# Reading a minibinder interface on a response regulator domain

Target (response regulatory domain-containing protein, Actinomycetes): MFGGGPATTTGAADRAGTDWVMNRTPPPRLRVLVADDNPVIGDALRALLDSEPDIEVVAVALDAGEAVALAELLSPEVAVLDVRIPGGGGAWMAREIRRRVPHTRLMAFSAHSDTRSIAQMASAGVTEYLVKGSPNTEIVAAIRRVCANSANGTE

Starting minibinder, 92 residues: SNKKYSPEEAVDALEAIIKKFEKEEGEDPNKISEAIKSEEGQAEYIRKRFEILKELLSEKGEEGVENMTEEEAEEIAKKLYEKLKELKKELQ

Predicted complex (target, then binder):
């Protein structure tokens, strides 16, 4: 996976094969949607992720329906999903985003580590699961990992 | 039972079976920290628990929890529990 999504456009020149000056444009940042009804979590993730040169939080949703609508509107590369969020819950939210925006990668960021929470998110198509309290470096690494998208253990 | 579970019923069954095993082994089902001392280890345990469960569900098929029977839920939960015991030893 290259430092942006496929077909990513930035700046004035974005088409392949048109101008060799265009290759000096930095790759677009990974666009992240955060869905968590606790504004402290949203603020902390925005502060952490926006400080990375290759990551940008494009929206914070406070309930599941808002998250689904924003994912459809903004087409983020990654959605970071609270498991227990009002308006439908994390698993419903994950399924809806996957259905409507299938290129968006899904990860969980949860205060809950019980089997129910983990199984719900795994069955909904989430591919990474982090607990709140994880070190900042692990949060950033998980976002990059979920976007890398290489068929897992190839290489 | 021979009933096929809804996805929500399957998730409930998996959790109930795992909690039963944890309680029978003398573990407190509401505490992870006692088995693994560091916060980094606890985070890795949860991440790996997710990966193990994801793998076990994929062995059933791409549907995961859909149309899971009680027998399948018990089998998956037993496998998950055994793998978690090994993982706790590795992370202690």
């Amino acid at each position: 996976m290259f430092g942006g999504g496929p077909a990513t456009t930035t700046g004035a020149a974005d088409r392949a094969g048109t101008d060799w000056v265009m290759n000096r444009t930095p790759p677009p940042r990974l666009r992240v949607l955060v869905a968590d009804d606790n504004p402290v979590i949203g603020d902390a993730l925005r502060a952490l992720l926006d400080s990375e040169p290759d990551i940008e939080v494009v929206a914070v949703a406070l309930d599941a329906g808002e998250a689904v609508a924003l994912a459809e509107l903004l087409s983020p590369e990654v959605a970071v999903l609270d498991v227990r969020i009002p308006g439908g819950g994390g698993a419903w939210m994950a399924r809806e985003i996957r259905r409507r925006v299938p290129h968006t990668r899904l990860m969980a960021f949860s205060a809950h580590s019980d089997t129910r929470s983990i199984a719900q998110m795994a069955s909904a198509g989430v591919t990474e699961y982090l607990v709140k309290g994880s070190p900042n470096t692990e949060i950033v690494a998980a976002i990059r990992r979920v976007c890398a998208n290489s068929a897992n253990g190839t290489e | 039972s021979n009933k096929k579970y809804s996805p929500e019923e399957a998730v409930d069954a998996l959790e109930a079976i795992i909690k039963k095993f944890e309680k029978e082994e003398g573990e407190d089902p509401n505490k992870i920290s006692e088995a693994i001392k560091s916060e980094e280890g606890q985070a890795e345990y949860i991440r790996k628990r997710f990966e193990i469960l994801k793998e076990l569900l994929s062995e059933k098929g791409e549907e995961g929890v859909e149309n899971m029977t009680e027998e399948e839920a018990e089998e998956i939960a037993k496998k998950l529990y055994e793998k978690l015991k090994e993982l706790k030893k590795e992370l202690q």

## The site

Response regulators are the receiving half of bacterial two-component signalling systems. The patch used here combines a target helix (T115, R116, I118, A119, A122), the loops on either side of it (S113 before, V126 and T127 after) and a strand (E128, Y129, L130, V131). Greasy side chains fill the middle, and R116 puts positive charge at one edge.

The binder covers it with two helices. In helix 2, I46 packed on target S113, Y129 and V131, F50 on a broad patch from I118 to Y129, and L53 on I118 and A119. R49 hydrogen-bonded to T115 and the S113 backbone, and K54 to the T127 backbone. In helix 1, E8 and D12 formed salt bridges with R116, while V11 and E15 packed beside it.

All of this is computed: the structures are models, and each verdict on binding is a prediction drawn from how the modelled interface scores, not a measurement. Each candidate was built on the running best, and its changes were kept only if it was predicted to bind better.

## Position 49 and its neighbours

The first candidate paired V11S in helix 1 with R49W in helix 2. Predicted affinity for the target, with the starting design as reference, decreased. S11 still touched target A119 and Q120 but lost R116. W49 packed on T115 and I118, but both of R49's hydrogen bonds were gone. A likely reason is that tryptophan's bulk did not make up for that lost polar bonding, though the two changes can't be separated. The starting design stayed the running best.

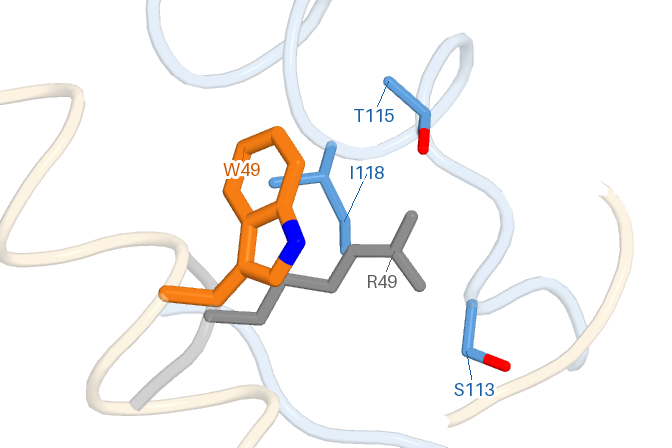
Close-up of R49W, with the old side chain in gray, the new one in orange and target residues S113, T115 and I118 in blue. Each close-up shows one of several predicted models, with close polar atoms joined by dashes; the text goes by what most predictions agree on, which may be fewer bonds.

Next came I32P, F50Y and K60F together. Note on this trio: predicted binding stayed put, about level with the running best. Positions 32 and 60 had no steady target contact before or after. Y50 kept most of F50's packing, lost T127, and gained hydrogen bonds to the target backbone at M121, A122 and V126. Perhaps those bonds only repaid the cost of burying a hydroxyl. None of the three was carried forward.

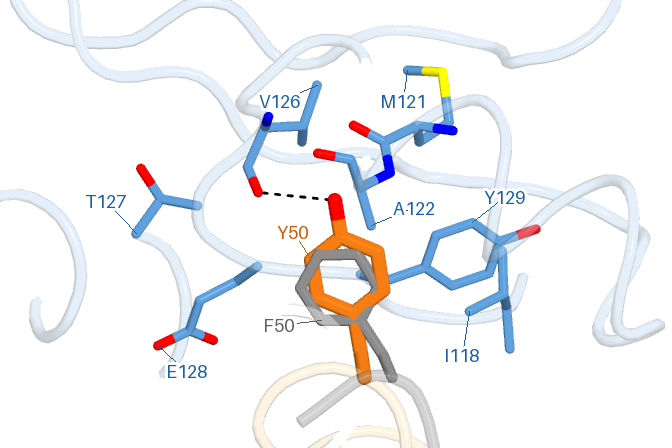
Close-up of F50Y among target residues I118, M121, A122, V126, T127, E128 and Y129.

The third candidate carried S33E, in the loop before helix 2, and R49E. As a result of the pair, predicted affinity increased, and this became the new running best. E33 made no steady contact. E49 kept the hydrogen bond to target T115 and the packing on I118, but lost the bond to the S113 backbone. Binder E15 also picked up a salt bridge with R116, yet the same bridge appeared in the first candidate, which was predicted to do worse, so it can't be the whole story. The contacts don't explain the gain.

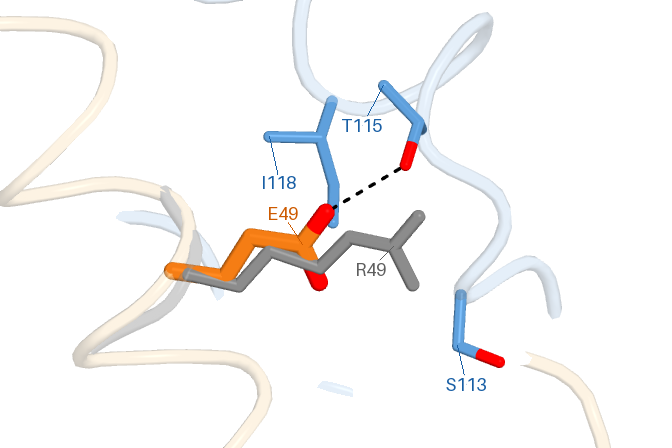
Close-up of R49E beside target residues S113, T115 and I118.

## The I46 pocket and the K54 end of helix 2

E15Q, I46M and K54Q were then tried together. The triple variant was predicted to show far weaker binding than the running best. Q15 still packed on target R116 and hydrogen-bonded to its backbone, but the salt bridge was gone. M46 shifted its packing to H112, S113 and V131, losing Y129. Q54 bonded to the V126 backbone instead of T127's. Losing E15's negative charge beside R116 may have hurt, but no single change can be blamed. The running best was unchanged.

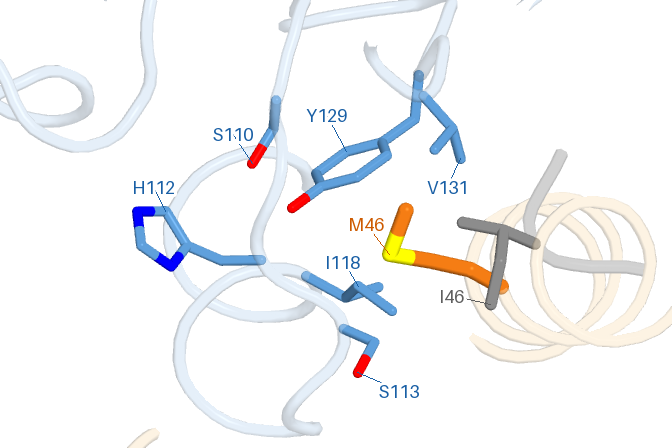
Close-up of I46M, with target residues S110, H112, S113, I118, Y129 and V131.

L53F was tested alone, one turn beyond E49 on helix 2. This variant was predicted to be a weaker binder than the running best, by a plain margin. L53 had packed on target I118 and A119; F53 packed on A119 and A122 and let go of I118. The larger, flat ring probably suits this spot less well than leucine. L53 was kept.

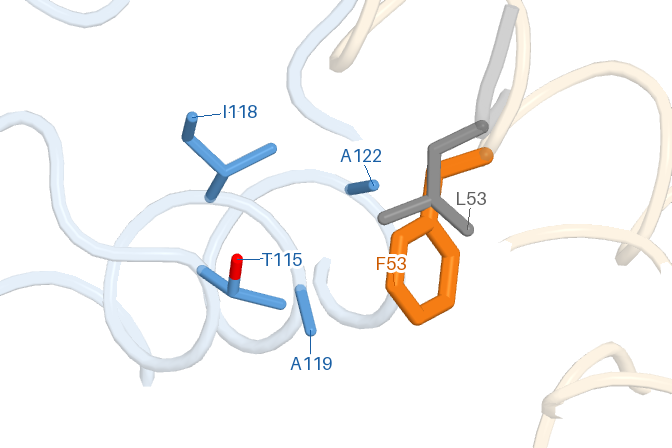
Close-up of L53F against target residues T115, I118, A119 and A122.

The next candidate joined E40V, a helix 2 position with no steady target contact, to I46N. Together they yielded a binder predicted to grip the target far less firmly than the running best. The model could not place either new side chain reliably, so there are no new contacts to read. What was at stake was I46's packing on S113, Y129 and V131, and a polar amide is probably a poor substitute for a greasy side chain there. Both changes were dropped.

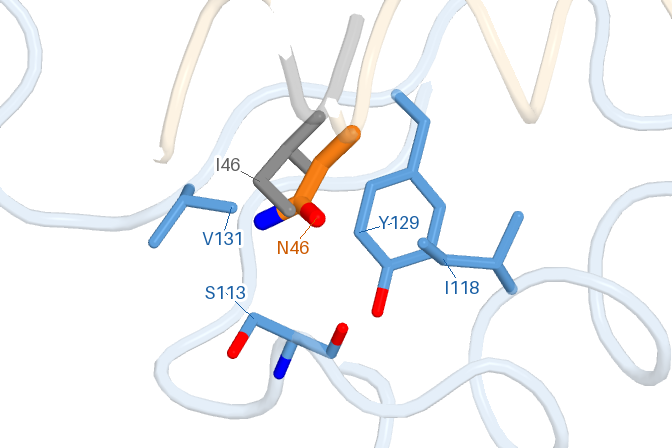
Close-up of I46N, with target residues S113, I118, Y129 and V131.

E15M, L53A and K54E followed as a set. Predicted affinity, measured against the running best, decreased sharply. Again the variant had no trustworthy placement on the target. The set put at risk E15's salt bridge with R116, L53's packing on I118 and A119, and K54's hydrogen bond to the T127 backbone. Alanine offers much less greasy surface than leucine, which may be part of the loss, but the three can't be told apart. The running best stood.

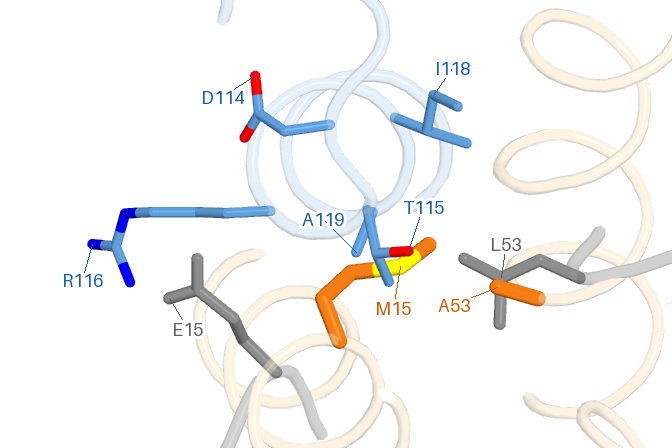
Close-up of L53A and E15M, laid onto the earlier design's pose, with target residues D114, T115, R116, I118 and A119.

## Positions 49, 50 and 46 again

K23E, on helix 1 and away from the target, was combined with E49R, which restored the original arginine. Note on this pair: predicted binding went down. On paper the contacts looked richer: R49 regained its hydrogen bond to the S113 backbone while keeping T115 and I118, and binder E33 now hydrogen-bonded to S113. The contacts therefore don't explain the drop, though it agrees with the earlier gain from the pair containing R49E. E49 stayed.

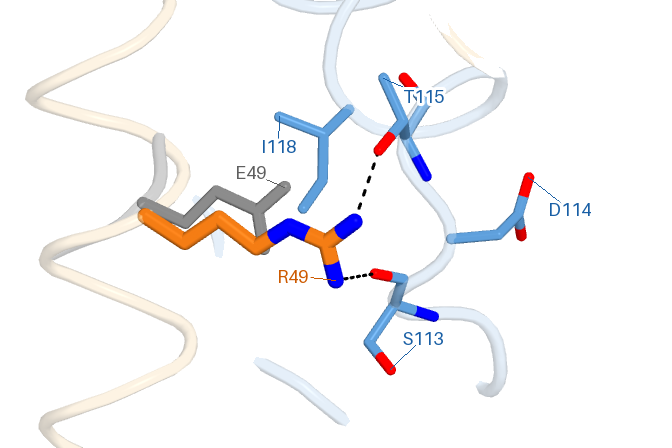
Close-up of E49R near target residues S113, D114, T115 and I118.

F50W and L57M, both on helix 2, came next. As a result, predicted affinity decreased. W50 touched the same target residues as F50, and M57 still packed on A122 as L57 had. Binder E8 even gained a salt bridge with R95. With the contact list nearly intact, one possible reason is that tryptophan's extra bulk fits less comfortably than phenylalanine. Neither change was kept.

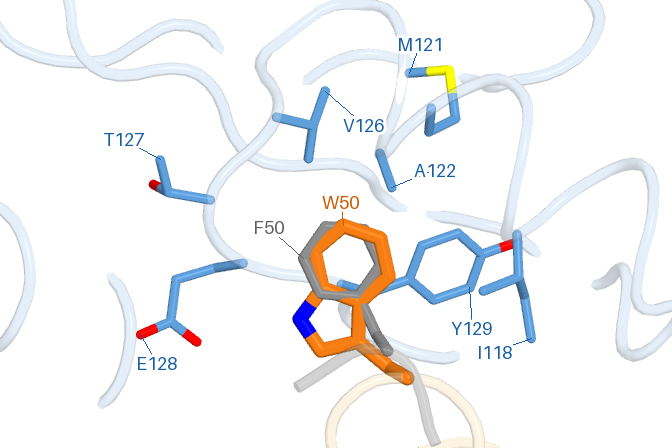
Close-up of F50W among target residues I118, M121, A122, V126, T127, E128 and Y129.

I46V was a single change in the greasy pocket. The variant was predicted to show stronger binding than the running best, and it took over that role. V46 held I46's packing on target S113, Y129 and V131 and added I118. Valine is slightly smaller but still greasy, which may let it settle better here. Because it was tested alone, the predicted gain belongs to this change.

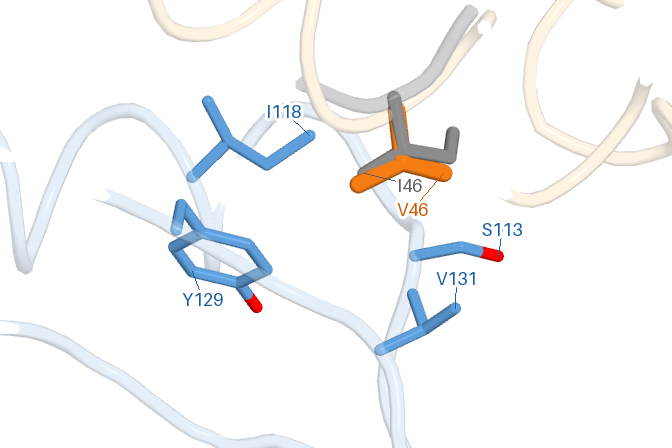
Close-up of I46V with target residues S113, I118, Y129 and V131.

F50W returned, this time with K54E. The double variant was predicted to be a much weaker binder than the running best, and the model gave no dependable placement for it. It put at stake F50's broad packing and K54's hydrogen bond to the T127 backbone. A negative charge at 54 might sit near target E128, so repulsion is a possible contributor. Both positions kept their residues.

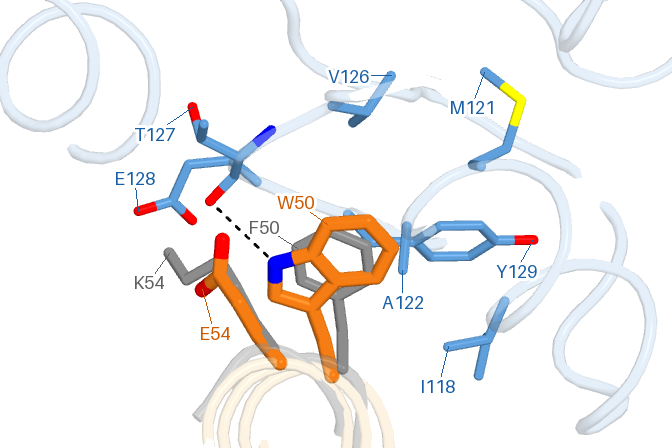
Close-up of F50W and K54E with target residues I118, M121, A122, V126, T127, E128 and Y129.

## The outer edge, helix 1 and the greasy centre

S58K was tried alone, late in helix 2. It yielded a binder predicted to grip the target just as firmly as the running best. Neither S58 nor K58 made a steady target contact, which fits the flat result. It was not carried forward.

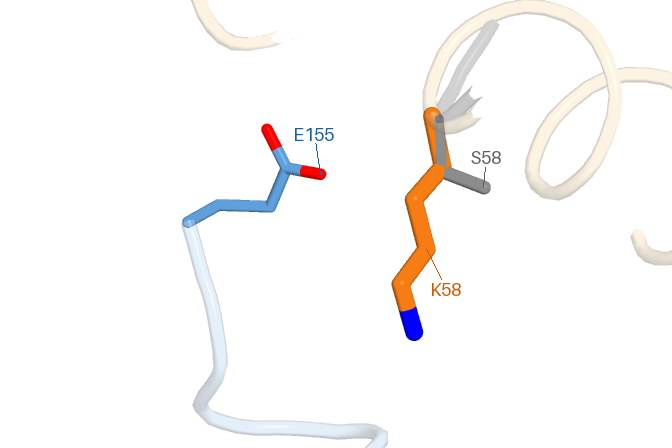
Close-up of S58K, with target residue E155.

S58K then reappeared alongside P7A and E15D, both in helix 1. Predicted affinity following the three changes increased, making this the new running best. A7, like P7, only grazed target R95, and K58 touched nothing. D15 kept its packing on R116 but lost the salt bridge, and it no longer sat close to the like-charged D114. Easing that repulsion may have helped. S58K alone had left the prediction flat, so the gain more likely comes from P7A, E15D or both.

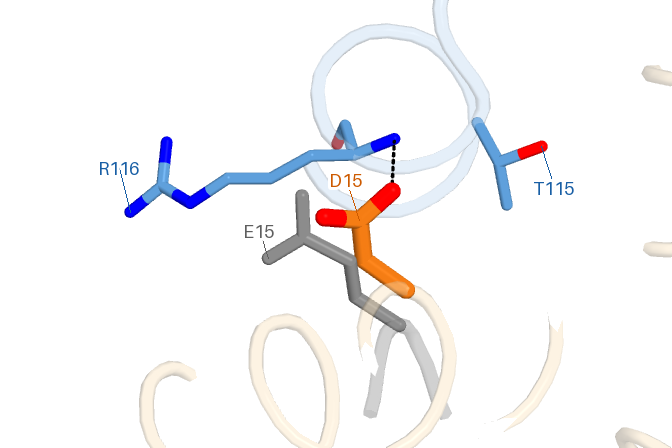
Close-up of E15D beside target residues T115 and R116.

I18Y and K20Q, also in helix 1, were tested together. Note on this pair: predicted binding went down. Y18 packed on target T115, which I18 had only grazed, and binder E8 gained a salt bridge with R95. Position 20 had no steady contact either way. More contacts came with a worse prediction, and the contacts don't say why. The running best held.

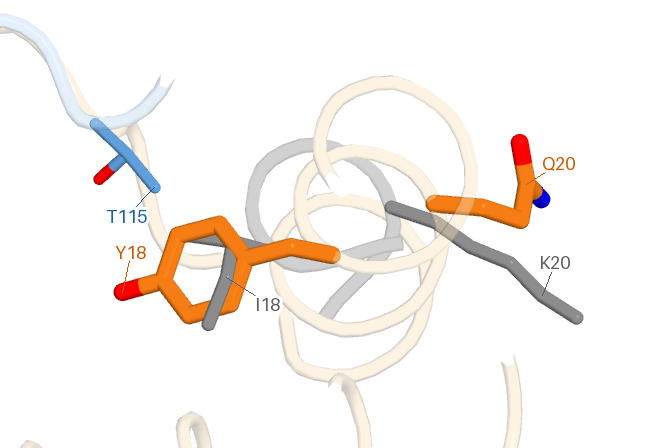
Close-up of I18Y and K20Q near target residue T115.

V46F was then combined with F50K, both in the greasy centre. As a result, predicted affinity decreased by a large margin, and no reliable placement emerged. V46 had packed on S113, I118, Y129 and V131, and F50 on I118, A122 and V126 through Y129. Putting lysine's charge among greasy neighbours is probably costly, though V46F may share the blame. Both changes were discarded.

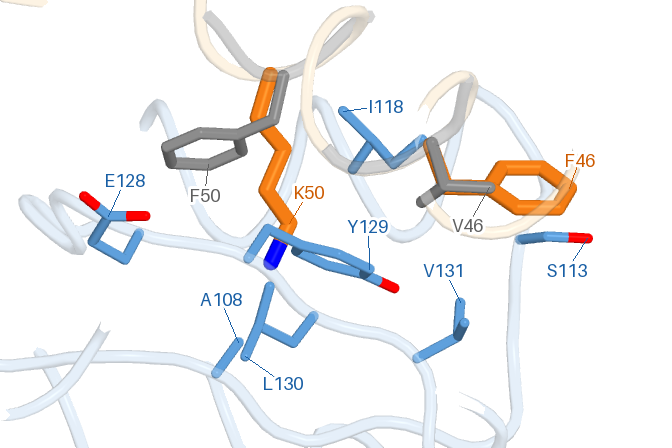
Close-up of F50K and V46F, laid onto the earlier design's pose, with target residues A108, S113, I118, E128, Y129, L130 and V131.

## The finished binder

The best design overall is the one that added P7A, E15D and S58K to S33E, R49E and I46V. It is predicted to bind far better than the start.

Final design: SNKKYSAEEAVDALDAIIKKFEKEEGEDPNKIEEAIKSEEGQAEYVRKEFEILKELLKEKGEEGVENMTEEEAEEIAKKLYEKLKELKKELQ

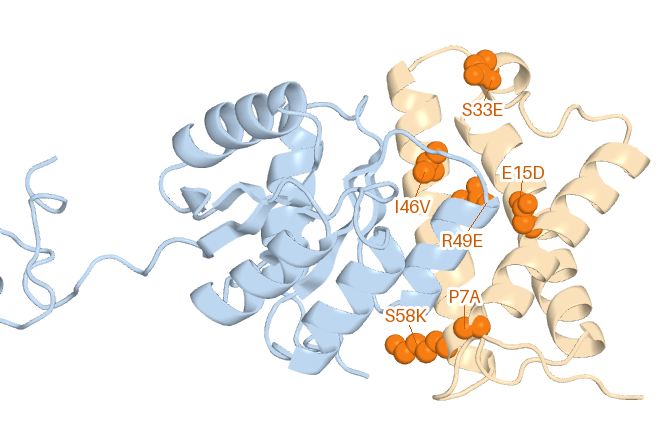
The whole final complex, target in pale blue and binder in pale orange, with the side chains that differ from the start shown as orange spheres.

## What this target wants from a binder

The predictions favor a compact, greasy ridge on helix 2. Position 46 wants a small branched greasy side chain: valine was favored over isoleucine in a clean test, while candidates carrying methionine, asparagine or phenylalanine there all fell far behind, though always with other changes. Position 50 wants phenylalanine. Tyrosine looked tolerable in company, whereas tryptophan twice and lysine once came with predicted losses. Position 53 wants leucine, since phenylalanine alone was predicted to be worse and alanine appeared only in a failing set.

Around that ridge, charge matters. Glutamate at 49 was favored over arginine in both directions, each time with a partner change, and for reasons the contacts don't show. K54 is best left alone: glutamine and glutamate there appeared only in candidates predicted to be much weaker. On helix 1, an acid at 15 seems to suit the edge near target R116. Aspartate came with a predicted gain, while glutamine and methionine came with large losses, all in combinations. D12 keeps its salt bridge with R116 in the final model.

Avoid oversized or polar side chains in the greasy centre, and don't judge a change by its contact count: E49R and I18Y both came with added contacts and worse predictions. Positions that never touch the target, such as 58, are unlikely to repay much effort.